Client: My target is the Staphylococcus DinG family ATP-dependent helicase YoaA, possibly just one domain of it: MGMATYAVVDLETTGNQLDFDDIIQIGITFVRNNQIIDTYHSMIRTNLEIPPFIQALTSIEENMLQQAPYFNQVAQEIYDKIKDCIFVAHNVDFDLNFIKKAFKDCNIQYRPKKVIDTLEIFKIAFPTDKSYH

My starting design is a 69-residue minibinder: NIKEKMEKLLEKIKKYDEEAYKELKKRFEELEKEEKKAKSKKEKKKLKEKYRELFYILIVALIELRAKR

The two are predicted to dock like this:
């Protein structure tokens, strides 16, 4: 029985403004049949300055990105890995919109057929916890 | 606290599928045993990653179990 593969995506960015900020780290965990079947991780180089607040929050400094690929250099690889997966993230619109824009800038249209926000699961599992991150 | 969240996820999974719960709980307990043995910085970092991975497995498991209802 072929089970769906879930791509659990975690992004770090230079900020939260889709039109002005870049992805600087991407992590993806591929889950199928209660097993991790693959992982992907890359730092992503940007020409933007990383604000000190973001450096403190993410522990990502500009020197850590000097040898990292630009997104367009890894875009096709990432797309091929996630194009047939269920896209999963916490507060999913954030990660989904950032990755869709990054793909679009590389002339790739990423349109996952199913998108799941783990926030809904967190609300069910942790009903008394008000910090839904 | 990731371990507390993992325990609560396991409780919810148990209500849907006892067999899935038993398997995933066993994997959680195995990680706790590994944690007690871990001494080096490298071992502890690897354990953090294993906890994070199992946490995602628990989330996806609950998503799938809820979708079957």

What does the site look like?

Consultant: It is largely hydrophobic. The binder's third helix lies across target strand residues Tyr6, Val8, Val31 and Ile36, and target helix residues Ile121, Phe122 and Ile124. Its first helix meets target Ala125 and Phe126, while its second reaches target Asn34. All structures and binding outcomes here are predictions, with no experiment behind them.

Client: What does p.Glu53Ala do in the third helix?

Consultant: It is computed to be unfavorable. Glutamate rests against target Ile36, which alanine hardly reaches, and binder Lys12 loses contact with target Ala125. The starting design remains the incumbent, the best so far and the basis for the next variant.

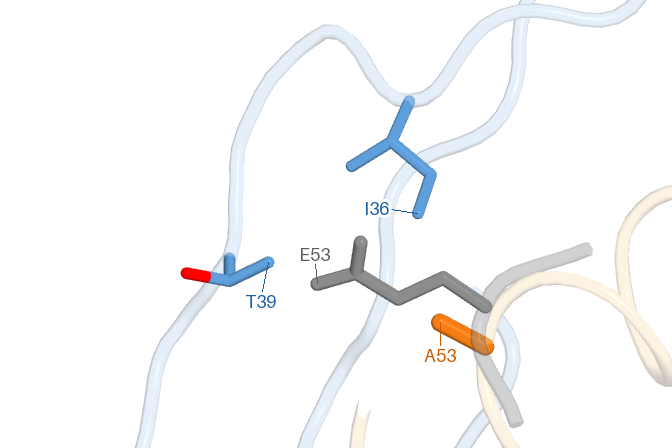
Here p.Glu53Ala appears with target Ile36 and Thr39, the old side chain gray, the new one orange and target residues blue. Dashes in these pictures mark polar contacts in a single prediction; the text counts only contacts that most of the models share.

Client: And p.Ile57Val, one turn along?

Consultant: This variant is predicted to bind more tightly and becomes the incumbent. Valine keeps target Asn34 and Ile36 as neighbors and exchanges Gln35 for Val31. A branched side chain one carbon smaller may sit more comfortably against these strands.

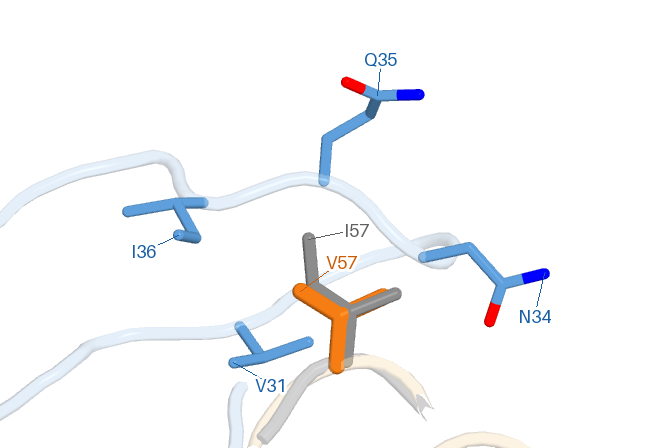
The mutation p.Ile57Val is shown with target Val31, Asn34, Gln35 and Ile36.

Client: What about p.Glu64Ser, near that helix's end?

Consultant: It is expected to hurt. In the incumbent, glutamate both lies against target Tyr6 and hydrogen-bonds to it. Serine keeps the contact without the bond, probably because it is too short, so glutamate stays.

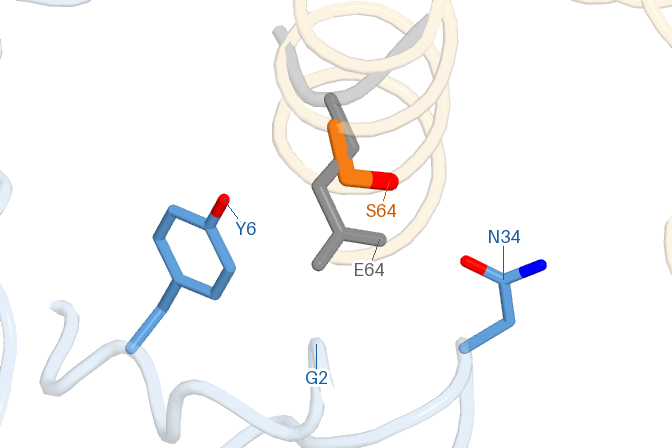
Target Gly2, Tyr6 and Asn34 are drawn around p.Glu64Ser.

Client: How does p.Lys5Leu/p.Val60Ile/p.Arg66Lys fare, across the first and third helices?

Consultant: It is predicted to bind more weakly and is dropped. Leucine at 5 meets target Phe122 instead of Phe126 and gives up a salt bridge to target Asp129. Lysine at 66 loses arginine's bridge to target Glu120 and only grazes Ile124. Isoleucine at 60 still touches target Tyr6 and Val31. The lost charge pairs are a plausible cause, though no mutation is isolated.

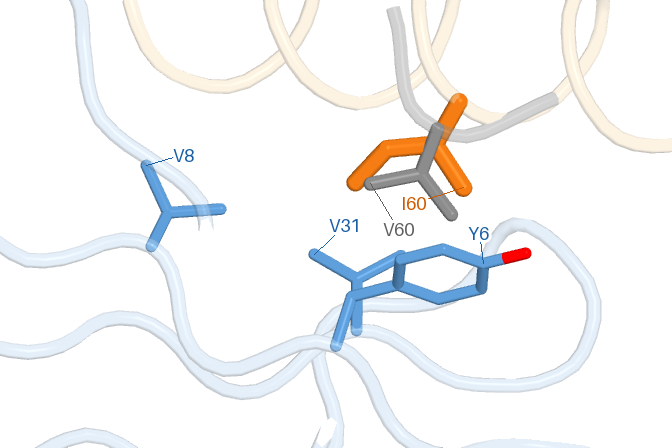
This view shows p.Val60Ile with target Tyr6, Val8 and Val31.

Client: And p.Leu62Phe/p.Glu64Pro/p.Arg66Phe, all in the third helix?

Consultant: That set is computed to be strongly unfavorable. Both rings find hydrophobic partners, target Ile121 and Ala125 for position 62 and target Ile121 and Ile124 for 66. However, the bridge to target Glu120 and the hydrogen bond to target Tyr6 disappear. Proline also lacks the backbone hydrogen a helix uses, so it may distort this segment.

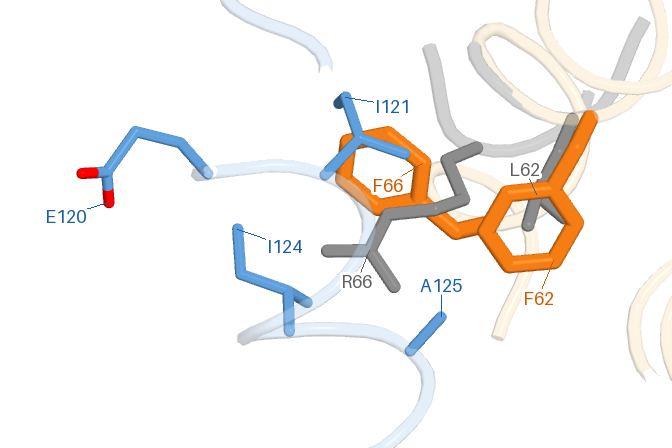
The mutations p.Arg66Phe/p.Leu62Phe appear with target Glu120, Ile121, Ile124 and Ala125.

Client: What of p.Lys8Arg/p.Arg27Gln/p.Ile59Val, one in each helix?

Consultant: It is computed to be neutral, so the incumbent stands. Position 8 still touches target Phe126, and glutamine preserves the hydrogen bond to the backbone of target Asn34. Valine keeps target Thr118 and Phe122 while adding Ile121. Some contacts shift elsewhere, but each replacement seems to do its predecessor's job.

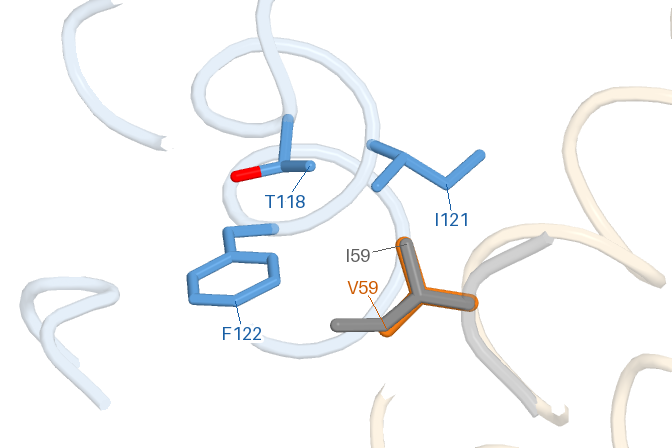
Target Thr118, Ile121 and Phe122 accompany p.Ile59Val.

Client: What does p.Lys5Thr do alone?

Consultant: It is expected to hurt and is set aside. Threonine touches target Phe122, whereas lysine touches Phe126 and pairs with Asp129. Binder Leu9 and Leu62 also lose their contacts with target Ala125 and Ile121, respectively. The leucine variant shows the same losses, suggesting that lysine helps seat this incumbent.

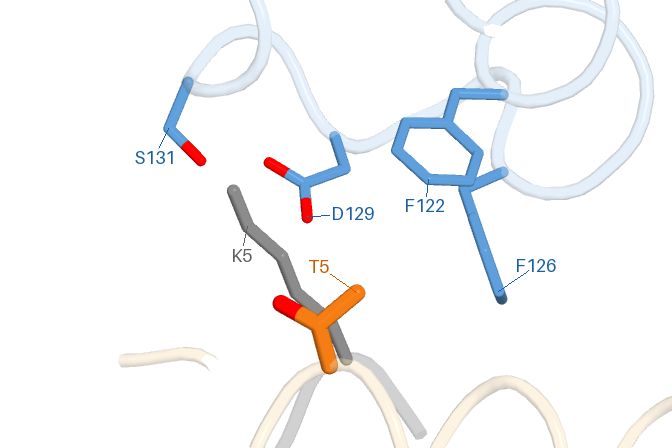
The mutation p.Lys5Thr is drawn with target Phe122, Phe126, Asp129 and Ser131.

Client: How about p.Glu64Met?

Consultant: The variant is predicted to bind more weakly. Methionine is long enough to lie against target Tyr6, but makes no hydrogen bond to it. Taken with serine, this suggests that glutamate's carboxylate matters beyond its reach.

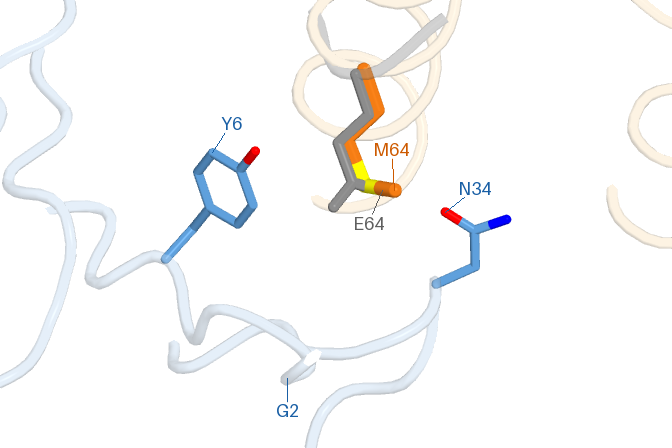
Here p.Glu64Met is shown with target Gly2, Tyr6 and Asn34.

Client: And p.Leu9His/p.Phe55Ile/p.Val60Tyr?

Consultant: It is expected to hurt badly, and no reliable bound arrangement emerges. In the incumbent, position 9 touches target Ala125 and Phe126, 55 touches target Phe122, and 60 touches target Tyr6 and Val31. Tyrosine might crowd the strands, or histidine might suit its nonpolar surroundings poorly, but there are no dependable new contacts to judge by.

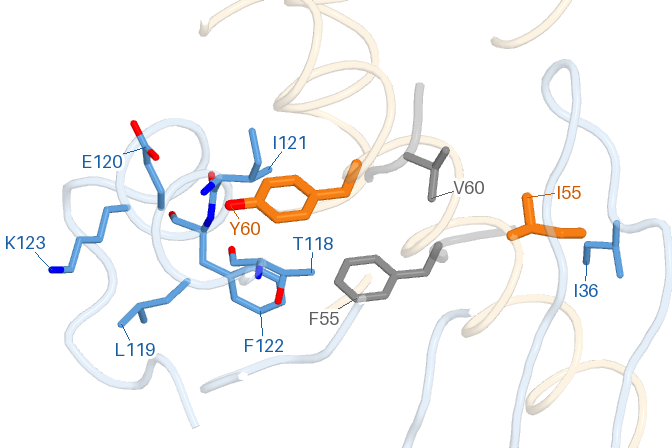
The mutations p.Phe55Ile/p.Val60Tyr are laid onto the earlier design's pose, with target Ile36 and Thr118 through Lys123.

Client: What happens with p.Lys8Arg/p.Phe55Lys/p.Tyr56Asn?

Consultant: The combination is computed to be favorable, and all three mutations enter the incumbent. Asparagine keeps tyrosine's contacts with target Val8 and Thr29 and adds a hydrogen bond to Thr29. Arginine stays against target Phe126, and binder Glu23 gains a hydrogen bond to target Gln35. Meanwhile, position 55 lets go of target Phe122, and binder Leu9 leaves target Ala125 and Phe126. The new polar bonds may outweigh the lost packing, but the credit belongs to the set.

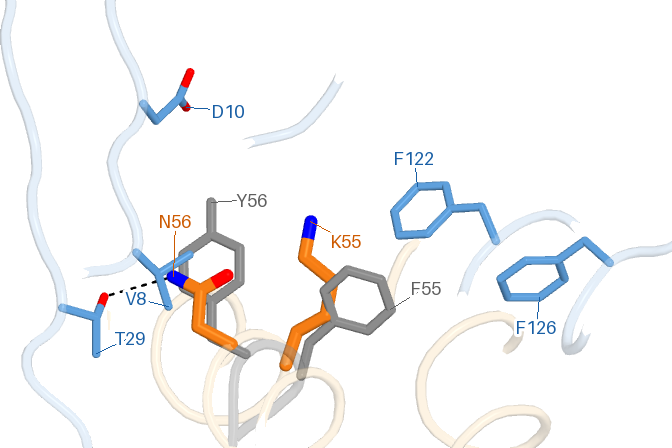
Target Val8, Asp10, Thr29, Phe122 and Phe126 are shown with p.Tyr56Asn/p.Phe55Lys.

Client: And p.Ala61Glu/p.Ile63Val/p.Glu64Gln in the third helix?

Consultant: This variant is predicted to bind far more weakly. Position 61 still only brushes target Asn34, and valine retains target Ile116 and Ile121 with less bulk. Glutamine touches target Tyr6 without the hydrogen bond. That loss fits the other replacements at 64, though it may not explain so large a drop.

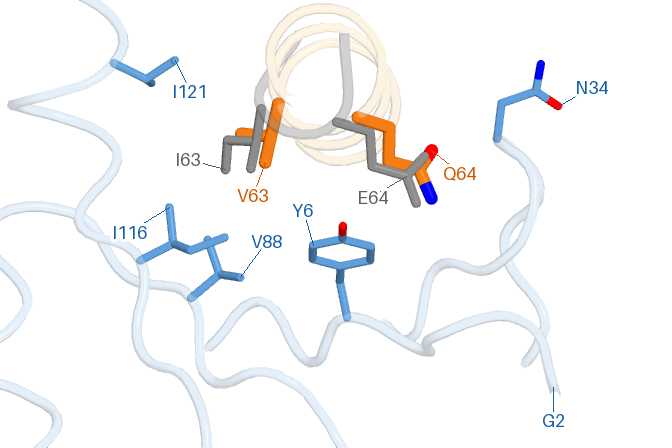
The mutations p.Ile63Val/p.Glu64Gln appear with target residues including Tyr6, Val88, Ile116 and Ile121.

Client: What about p.Lys5Thr/p.Tyr51Phe/p.Leu54Phe?

Consultant: Together they are expected to help, giving a new incumbent. Threonine touches both target Phe122 and Phe126, where lysine touches only Phe126. In the third helix, position 51 still has no lasting target contact, and 54 now just grazes target Ile36. Binder Glu23 loses its bond to target Gln35. Lysine already lacks its bridge to target Asp129 in this background, so replacing it may cost less than before. The phenylalanines could also contribute.

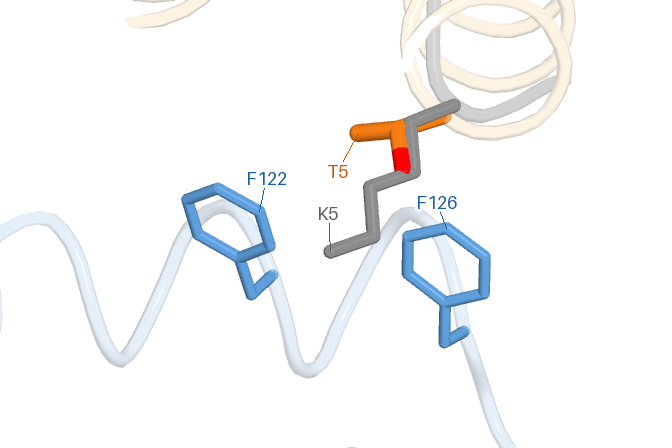
This view shows p.Lys5Thr with target Phe122 and Phe126.

Client: How does p.Leu24Asn/p.Arg52His/p.Asn56Lys do, across the second and third helices?

Consultant: It is computed to be unfavorable. Histidine loses arginine's salt bridge to target Asp10, while lysine at 56 forms one and keeps the interactions with target Val8 and Thr29. Asparagine at 24 turns a glancing contact with target Asn34 into a hydrogen bond. These contacts don't readily explain the decline.

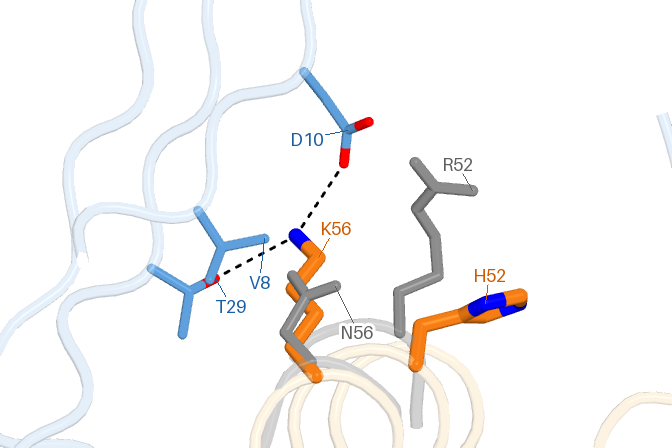
Target Val8, Asp10 and Thr29 are drawn with p.Asn56Lys/p.Arg52His.

Client: And p.Ala61Asp?

Consultant: That mutation is expected to hurt. Alanine scarcely meets target Asn34, while aspartate presses against it and forms a hydrogen bond. Partly burying a charge may cost more than the bond returns, which would also fit the variant with glutamate here.

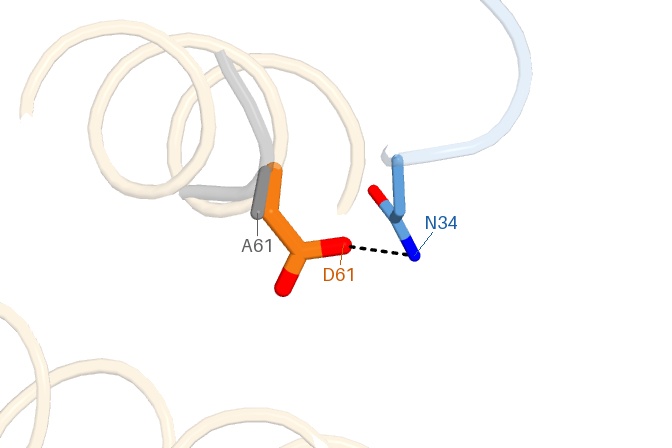
The mutation p.Ala61Asp is shown beside target Asn34.

Client: What does p.Lys14Arg do in the first helix?

Consultant: Predicted binding is about the same, so lysine stays. Both side chains are positive, and neither holds a contact with the target.

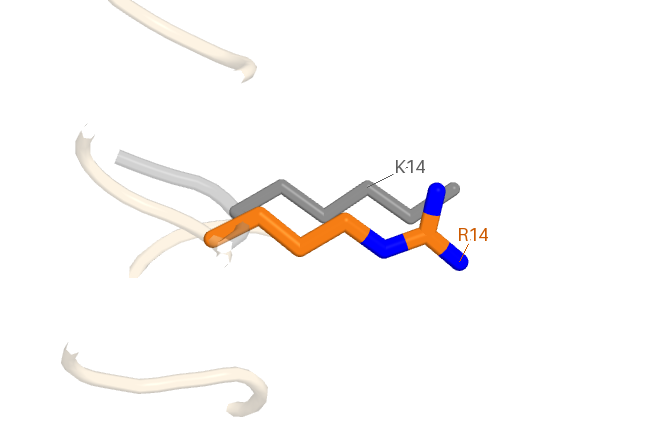
Here p.Lys14Arg appears with no target residue close enough to draw.

Client: And p.Asn1Ser/p.Glu23Asn/p.Glu49Gln?

Consultant: The set is computed to be neutral and is not kept. These positions, at the binder's amino terminus and in its second and third helices, have no consistent target partner before or after.

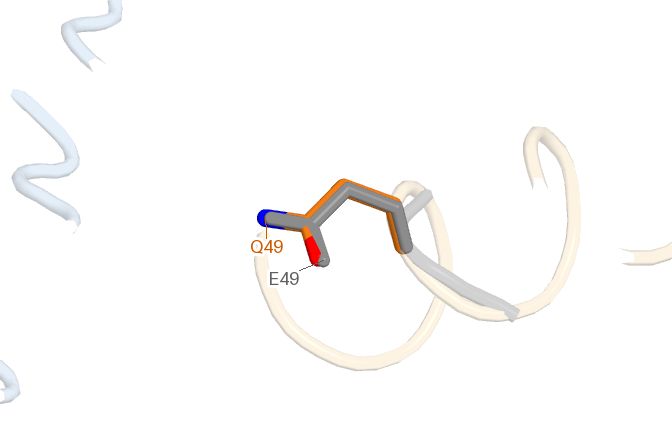
The mutation p.Glu49Gln is shown without target residues, none being near enough.

Client: What about p.Lys26Ser in the second helix?

Consultant: It is expected to make little difference, and the incumbent stands. Neither lysine nor serine engages the target steadily.

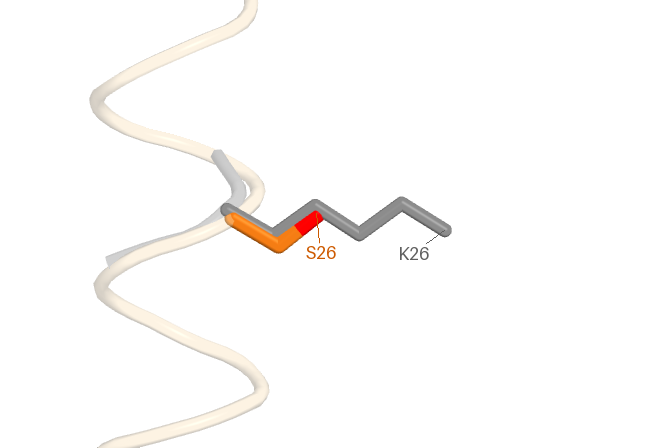
No target residue lies close enough to appear with p.Lys26Ser.

Client: How does p.Lys12Ala fare in the first helix?

Consultant: It is predicted to bind about equally well and is not adopted. Lysine lies against target Ile124 and Ala125, while alanine only skims Ile124, so that packing appears dispensable.

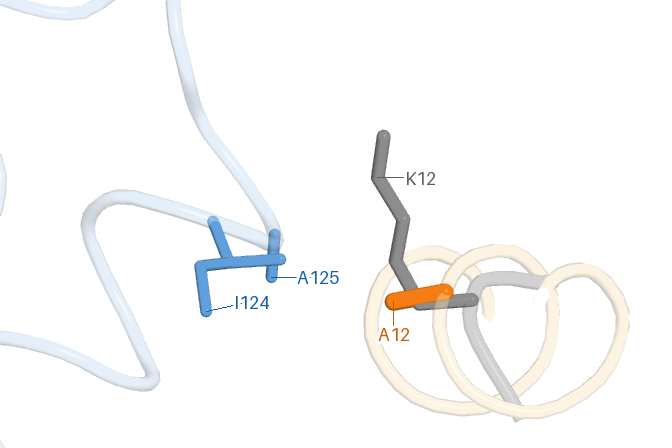
Target Ile124 and Ala125 are drawn with p.Lys12Ala.

Client: And p.Val57Ala?

Consultant: It is computed to be unfavorable, so valine stays. Alanine keeps target Ile36 but loses Asn34, although binder Asn56 gains a hydrogen bond to target Asp10. With isoleucine also behind valine, this position seems to prefer an intermediate size.

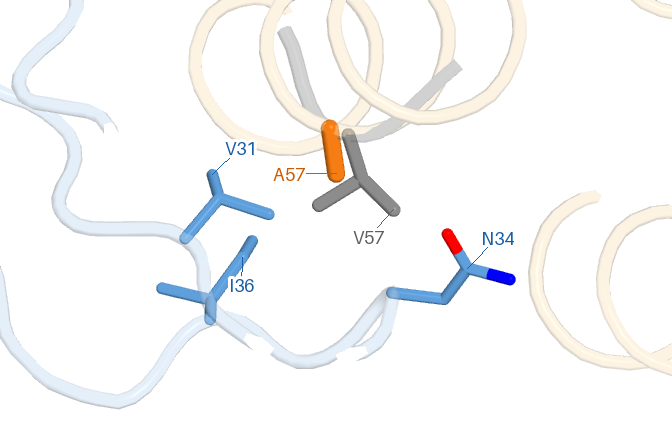
The mutation p.Val57Ala appears with target Val31, Asn34 and Ile36.

Client: Which design comes out best overall?

Consultant: The one carrying p.Lys5Thr/p.Lys8Arg/p.Tyr51Phe/p.Leu54Phe/p.Phe55Lys/p.Tyr56Asn/p.Ile57Val. It is predicted to bind far more tightly than the start, with a confidently modelled interface. Its sequence is: NIKETMERLLEKIKKYDEEAYKELKKRFEELEKEEKKAKSKKEKKKLKEKFREFKNVLIVALIELRAKR

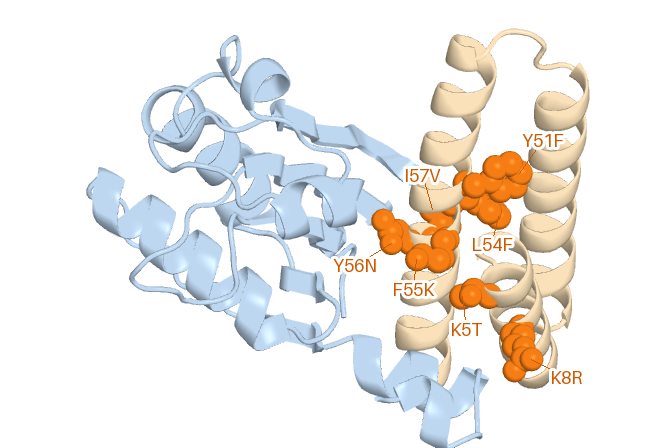
The whole final complex shows the target in pale blue, the binder in pale orange and side chains that differ from the start as orange spheres.

Client: So what does this target want from a binder?

Consultant: The predictions favor a helix with an aliphatic face. Binder Val57 and Val60 cover target Asn34, Ile36, Tyr6 and Val31, while binder Ile59, Leu62 and Ile63 cover target Ile116, Thr118, Ile121 and Phe122. Single mutations most clearly support valine at 57, glutamate at 64 for its bond to target Tyr6, and glutamate over alanine at 53.

Around that face, the favored design has polar partners: binder Asn56 for target Thr29, binder Arg52 for target Asp10, and binder Arg27 for the backbone of target Asn34. Binder Thr5 and Arg8 cover target Phe126, and binder Arg66 lies against target Ile124. Support for these comes from combined mutations, and threonine at 5 is favored only in its later setting.

The predictions argue against an acid at 61, alanine at 57 and losing the carboxylate at 64. More tentatively, they disfavor proline in the third helix and a large ring at 60. They offer little reward for the surface mutations at 1, 14, 23, 26 and 49, and an added hydrogen bond does not by itself ensure tighter predicted binding.